# Designing a nanobody against an HMA domain

The target, an HMA domain-containing protein from Pseudomonadota: MIFFIIGALPNAIAWAQESTTTVIQVDGLSCPFCTYGLEKQLKKVVGVGSVSIDMKEGKATITMQQSVDDSVLRQAVEKAGFTARNISHR

The starting nanobody: QVQLVESGGGLAKPGGSLRLSCVATGTSFRFLLAGWYRQAPGKDRELVAEIFINGNANYADSVKGRFTISRDDAKNAVYLQMSDLKSEDTAVYYCNIDLPPEPGYYPDADEYWGQGTRVTVSS

The predicted pose of the binder on its target:
């Protein structure tokens, strides 16, 4: 009489790091041509996936593939010639 | 067809100055981003300076305070004023320009490179 049921399932869960959303309130988003530089600088940051810029709301919405210090994001915004007012993570 | 014409390179002594110029032909659009890169023999190409359409400029730490990037949109030109030149500034310098592919479409851009101008700093 044998009651051996199969051990733990073979789950090599490939850890797809769940991306998170970060919203940056950005001062100075009043020039459509100027937003090119902001998007380019944010995309250079390791861990940033997508970038979406909303000029009406003055914000950049980014997907994050890994955690990044707020200071790194502020520096990227400053290198593009803008100021980051507020950074919110979801 | 867009083409970049670079000039102003050559031979300089340590402590000397050179002014690099890059003029774009075949376009009337303003540069979304313009910059200078350099490559020394056996090394990777590195950013030296860049200037955005809003006028904001960034510099590599190694040239900060010695080099000044500027742009003249009326001439479709970008310049690099190089002062206090050092032997480690010896490299081929490349102009790099981003232009909109068509009017009114600016999240996307076409990237252009110059053919390079040599700068040699030696005593």

The site is mostly helical, spanning target Pro32 to Lys44 and Glu78 to Ala80, followed by loop residues Gly81 and Phe82. Numbering is sequential along each chain, not by an antibody scheme. All structures and binding effects here are computed and would need experimental confirmation.

Each mutant makes substitutions in the template, the best nanobody so far.

## Mutant 1

Problem: Would Ile53 to Val with Asn56 to Leu be expected to raise or lower binding?

Solution: Lower it, most likely. In CDR2, Ile53 rests against target Phe33 and Cys34, while Asn56 hydrogen-bonds to the target's Lys79 backbone. Valine offers less surface and leucine cannot form that side-chain bond, but the mutant's placement is too uncertain to confirm either loss.

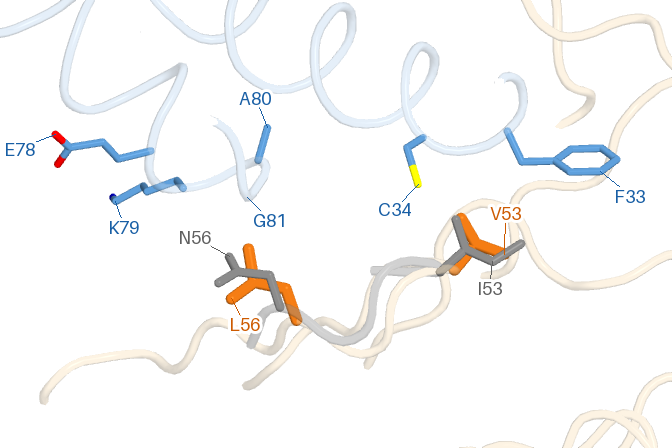
Ile53 to Val and Asn56 to Leu, with old side chains gray, new ones orange, and target residues including Phe33 and Lys79 blue. Only one of the repeated predictions is pictured each time, with dashes for its possible hydrogen bonds; a bond that most other predictions lack is treated as absent in the text.

## Mutant 2

Problem: What are Phe52 to Asn and Asn54 to Trp likely to do to binding?

Solution: Likely diminish it. In CDR2, Phe52 covers target Gly37, Gln41 and Ala80, and Asn54 bonds to that alanine's backbone. No reliable pose emerges, but swapping aromatic and small polar side chains plausibly suits neither spot.

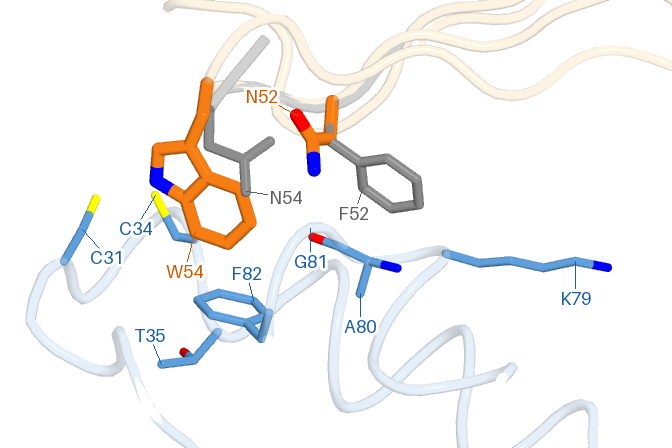
Phe52 to Asn and Asn54 to Trp, overlaid on the template's pose near target Cys34 and Ala80.

## Mutant 3

Problem: Assess whether Asn58 to Tyr with Asp98 to Glu damages binding.

Solution: It does; predicted binding suffers. CDR2's Asn58 bonds to the target's Lys79 backbone. CDR3's Asp98 hydrogen-bonds to target Tyr36 and forms a salt bridge with target Lys40. Both replacements are larger, though the uncertain pose leaves the cause open.

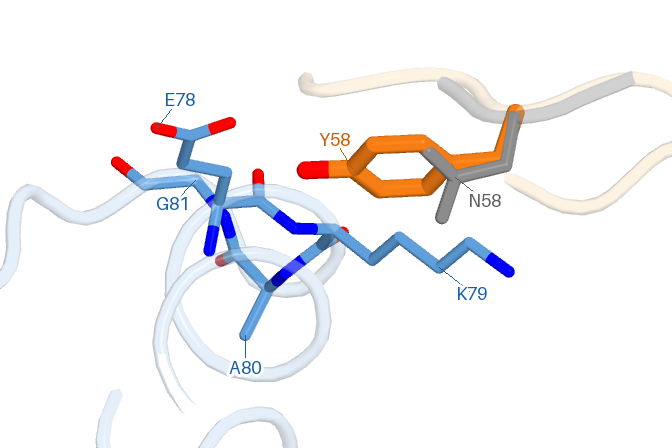
Asn58 to Tyr, overlaid on the template's pose near target Lys79.

## Mutant 4

Problem: With Gly104 to Asn and Pro107 to Arg, is the mutant a stronger or weaker binder?

Solution: A stronger one, by prediction, and it becomes the template. In CDR3, Asn104 now grazes target Phe33, while Arg107, like the proline, only brushes target Tyr36 and Glu39. Binder Asn54 gains packing against target Cys34. Arginine may complement the glutamate's charge, although no salt bridge appears.

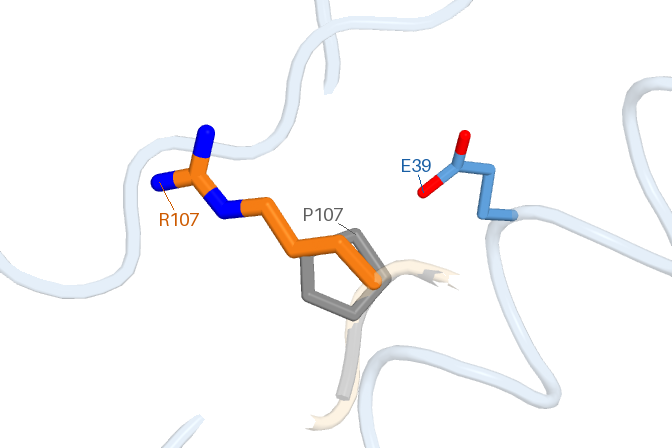
Pro107 to Arg beside target Glu39.

## Mutant 5

Problem: Would Leu32 to Tyr with Arg107 to Pro be expected to raise or lower binding?

Solution: Lower it sharply, most likely, and the pose becomes unreliable. CDR1's Leu32 nestles against target Phe33 and Tyr36, where tyrosine may fit poorly. Restoring Pro107 also undoes part of the previous gain's pair of substitutions, so either could contribute.

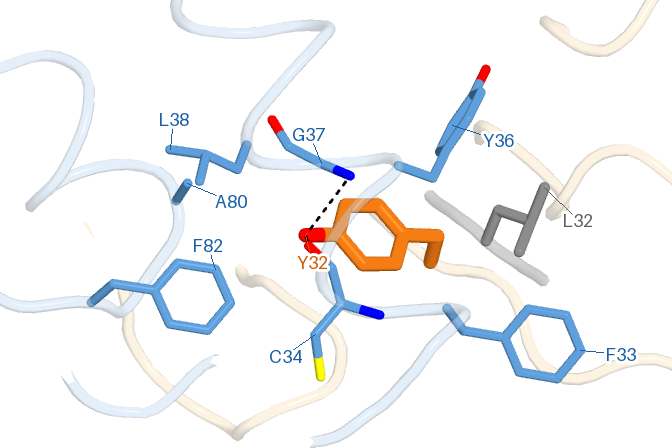
Leu32 to Tyr near target Phe33 and Tyr36.

## Mutant 6

Problem: What are Tyr106 to Val and Asp108 to Thr likely to do to binding?

Solution: Likely diminish it. In CDR3, Val106 still meets target Pro32 and Phe33, perhaps covering them less well than a ring does. Thr108 loses the aspartate's faint contact with target Tyr36.

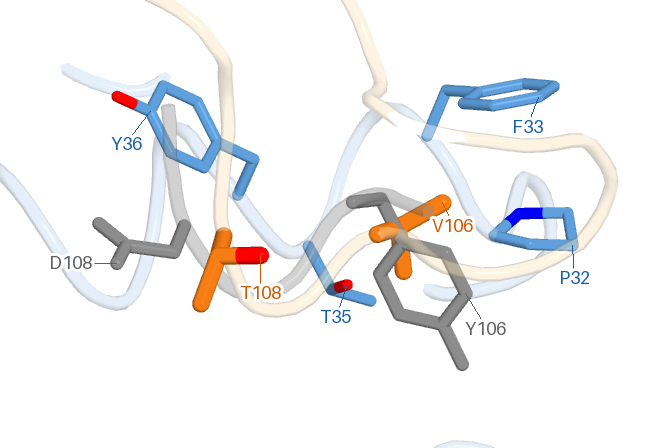
Tyr106 to Val and Asp108 to Thr near target Pro32, Phe33 and Tyr36.

## Mutant 7

Problem: Assess whether Asp108 to Ser with Glu111 to Ile damages binding.

Solution: It doesn't; predicted binding improves, and both substitutions join the template. Ser108 keeps the light touch on target Tyr36, and Ile111 newly skims target Lys40. Two negative charges leave CDR3, but such faint contacts do not explain the gain.

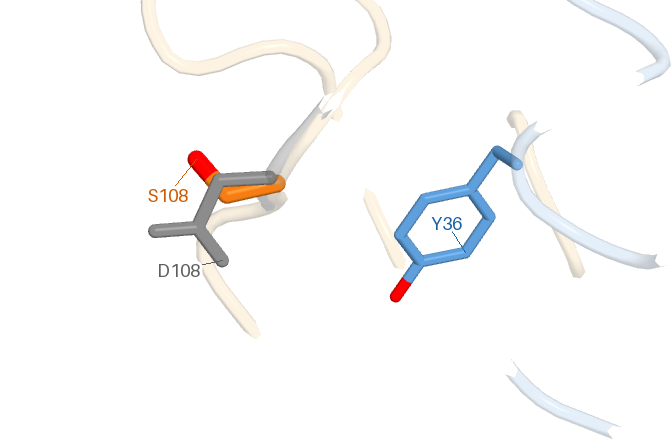
Asp108 to Ser beside target Tyr36.

## Mutant 8

Problem: With Asn58 to Asp and Ala109 to Met, is the mutant a stronger or weaker binder?

Solution: A much weaker one, by prediction, with no dependable pose. Aspartate lacks the amide donor that Asn58 can offer the target's Lys79 backbone. CDR3's Ala109 lies against target Tyr36, where methionine may be too bulky.

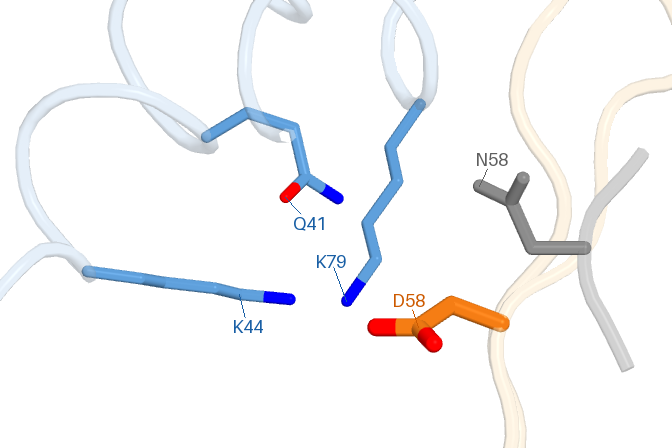
Asn58 to Asp near target Gln41, Lys44 and Lys79.

## Mutant 9

Problem: Would Phe29 to Ser with Leu33 to Trp be expected to raise or lower binding?

Solution: Raise it, most likely, so both CDR1 substitutions carry forward. Position 29 makes no lasting contact either way. Trp33, like the leucine, lies against target Lys40, and binder Phe52 now also reaches target Lys79. A broad ring may suit lysine's long side chain, though its contribution is not isolated.

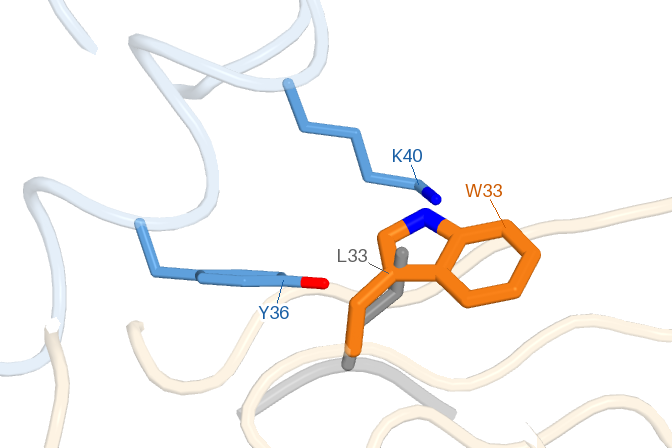
Leu33 to Trp beside target Tyr36 and Lys40.

## Mutant 10

Problem: What are Leu32 to Ile and Ser108 to Ala likely to do to binding?

Solution: Likely diminish it greatly, and the pose is unresolved. Isoleucine branches nearer the backbone than leucine and may fit target Phe33 and Tyr36 less well. Ala108 also removes a hydroxyl from a position near that tyrosine.

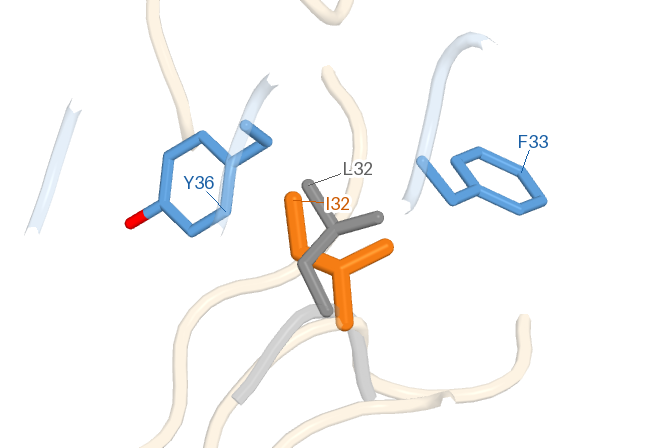
Leu32 to Ile beside target Phe33 and Tyr36.

## Mutant 11

Problem: Assess whether Asp98 to Glu with Tyr105 to Thr damages binding.

Solution: It does; predicted binding suffers badly. Glu98 preserves the aspartate's interactions with target Tyr36 and Lys40. Thr105, however, loses a glancing contact with target Phe33. Binder Tyr106 also leaves target Pro32 and Phe33, and binder Asn54 leaves target Cys34. Tyr105 may help support neighboring contacts.

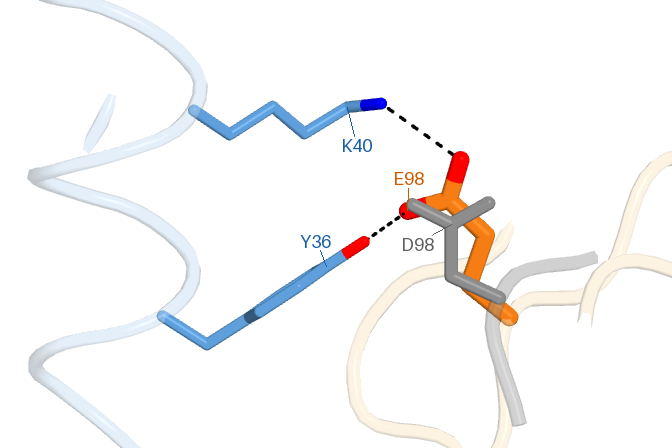
Asp98 to Glu beside target Tyr36 and Lys40.

## Mutant 12

Problem: With Leu32 to Pro and Glu50 to Tyr, is the mutant a stronger or weaker binder?

Solution: A far weaker one, by prediction, and it cannot be placed reliably. Proline may distort CDR1 where leucine meets target Phe33 and Tyr36. In CDR2, tyrosine replaces the carboxylate that hydrogen-bonds to target Gln41.

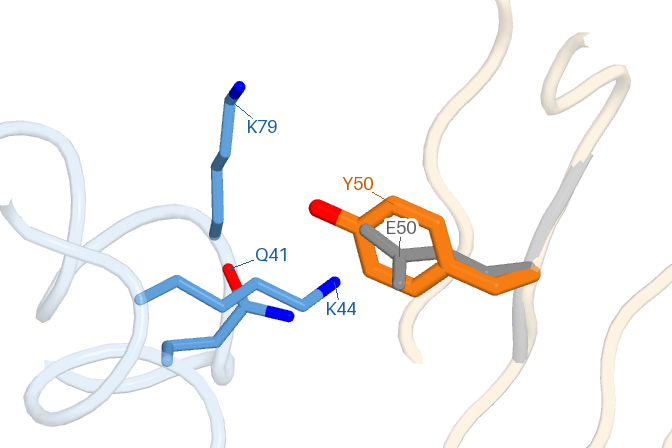
Glu50 to Tyr, overlaid on the template's pose near target Gln41 and Lys44.

## Mutant 13

Problem: Would Asn56 to Leu with Tyr105 to Leu be expected to raise or lower binding?

Solution: Lower it substantially, most likely. Leu56 touches target Ala80, giving up the backbone bond to target Lys79 and packing on target Gly81. Binder Asn54 loses its backbone bond too. Leu105 still grazes target Phe33, and binder Trp33 gains target Tyr36, but added packing apparently cannot replace the polar contacts.

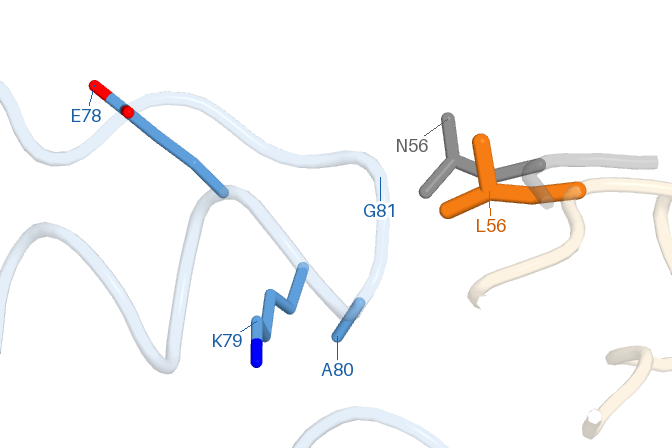
Asn56 to Leu beside target Lys79, Ala80 and Gly81.

## Mutant 14

Problem: What are Glu50 to Tyr and Pro103 to Leu likely to do to binding?

Solution: Likely diminish it severely, with no trustworthy pose. Tyr50 again may be a poor partner for target Gln41. Pro103 only skims target Phe33, but replacing its rigid ring could reshape CDR3.

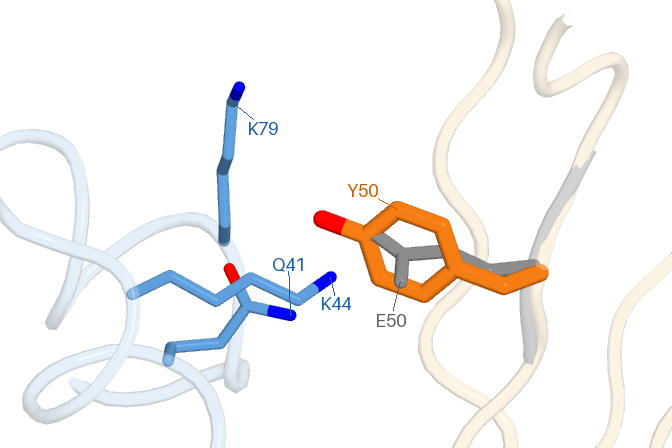
Glu50 to Tyr, overlaid on the template's pose near target Gln41, Lys44 and Lys79.

## Mutant 15

Problem: Assess whether Asn58 to Arg with Asp98 to Asn damages binding.

Solution: It does; predicted binding falls steeply, and the pose is uncertain. Neutral Asn98 cannot form the salt bridge with target Lys40. Arg58 puts a long, positive side chain where a compact amide met target Lys79, possibly causing repulsion.

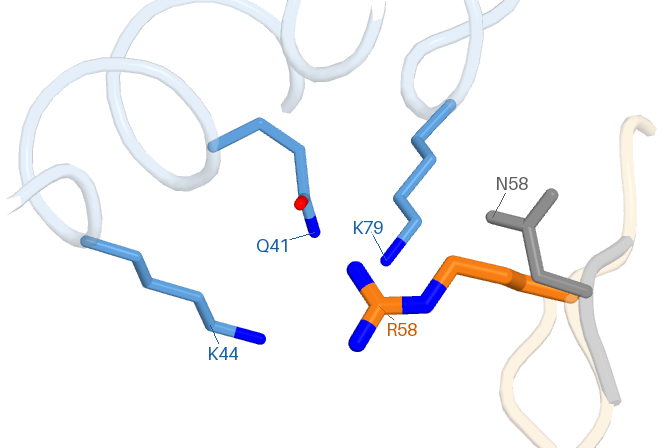
Asn58 to Arg, overlaid on the template's pose near target Lys44 and Lys79.

## Mutant 16

Problem: With Arg30 to Lys and Tyr105 to Arg, is the mutant a stronger or weaker binder?

Solution: A weaker one, by prediction. CDR1's position 30 and CDR3's position 105 both stop brushing target Phe33. Binder Ser108 settles against target Tyr36, but the packing by Tyr106 and Asn54 lost in mutant 11 disappears again. Leu105 spared that packing, suggesting that it depends on a sizable hydrophobic residue at 105.

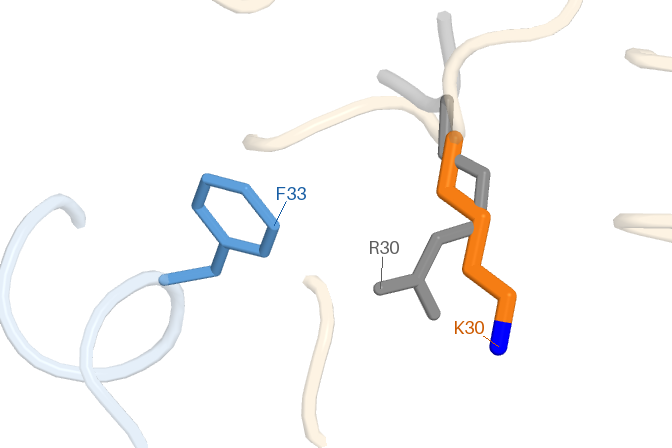
Arg30 to Lys near target Phe33.

## Mutant 17

Problem: Would Arg30 to Leu with Asn54 to Pro be expected to raise or lower binding?

Solution: Lower it, most likely. Leu30 loses the slight contact with target Phe33. Pro54 stays against target Cys34 but, lacking a donor, drops the bond to the target's Ala80 backbone. Binder Trp33 reaches target Tyr36, apparently without compensating.

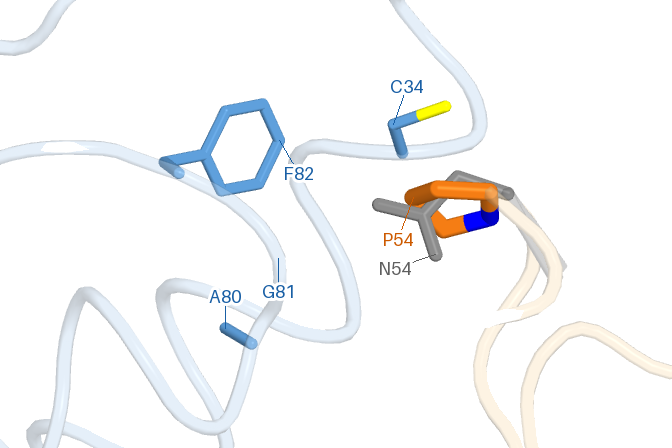
Asn54 to Pro beside target Cys34 and Ala80.

## What this target wants

The best design is mutant 9: QVQLVESGGGLAKPGGSLRLSCVATGTSSRFLWAGWYRQAPGKDRELVAEIFINGNANYADSVKGRFTISRDDAKNAVYLQMSDLKSEDTAVYYCNIDLPPEPNYYRSADIYWGQGTRVTVSS

It carries Ser29, Trp33, Asn104, Arg107, Ser108 and Ile111, has a confidently modelled interface, and is predicted to bind far better than the start.

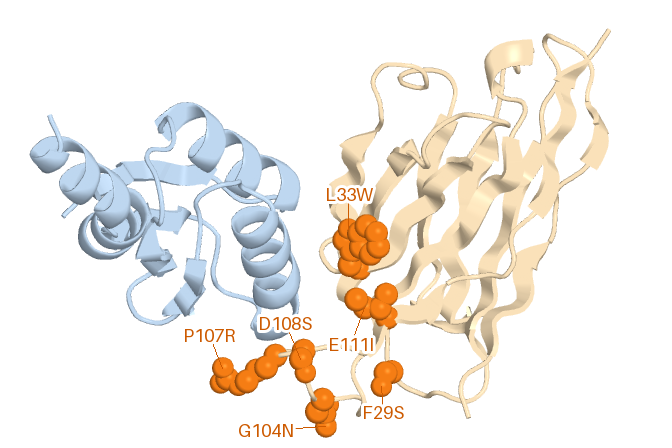
The final complex, with the target pale blue, the binder pale orange, and side chains that differ from the start as orange spheres.

Because substitutions come in pairs, preferences at single positions remain inferences. The predictions favor hydrophobic cover for target Pro32, Phe33, Cys34 and Tyr36, supplied by binder Leu32, Ile53, Tyr106 and the small Ala109, with Tyr105 in support. They favor aromatics at binder positions 33, against target Lys40, and 52, across target Gly37, Gln41, Lys79 and Ala80.

The polar partners to keep are binder Asn54, Asn56 and Asn58 along the target's Lys79 and Ala80 backbone, binder Glu50 at target Gln41, and binder Asp98 at target Tyr36 and Lys40.

The predicted gains come from pairs at the interface's edges that preserve this core. The predictions disfavor replacing Leu32, even with isoleucine, trading away the asparagines, removing the acids at 50 and 98, or giving up the tyrosines at 105 and 106.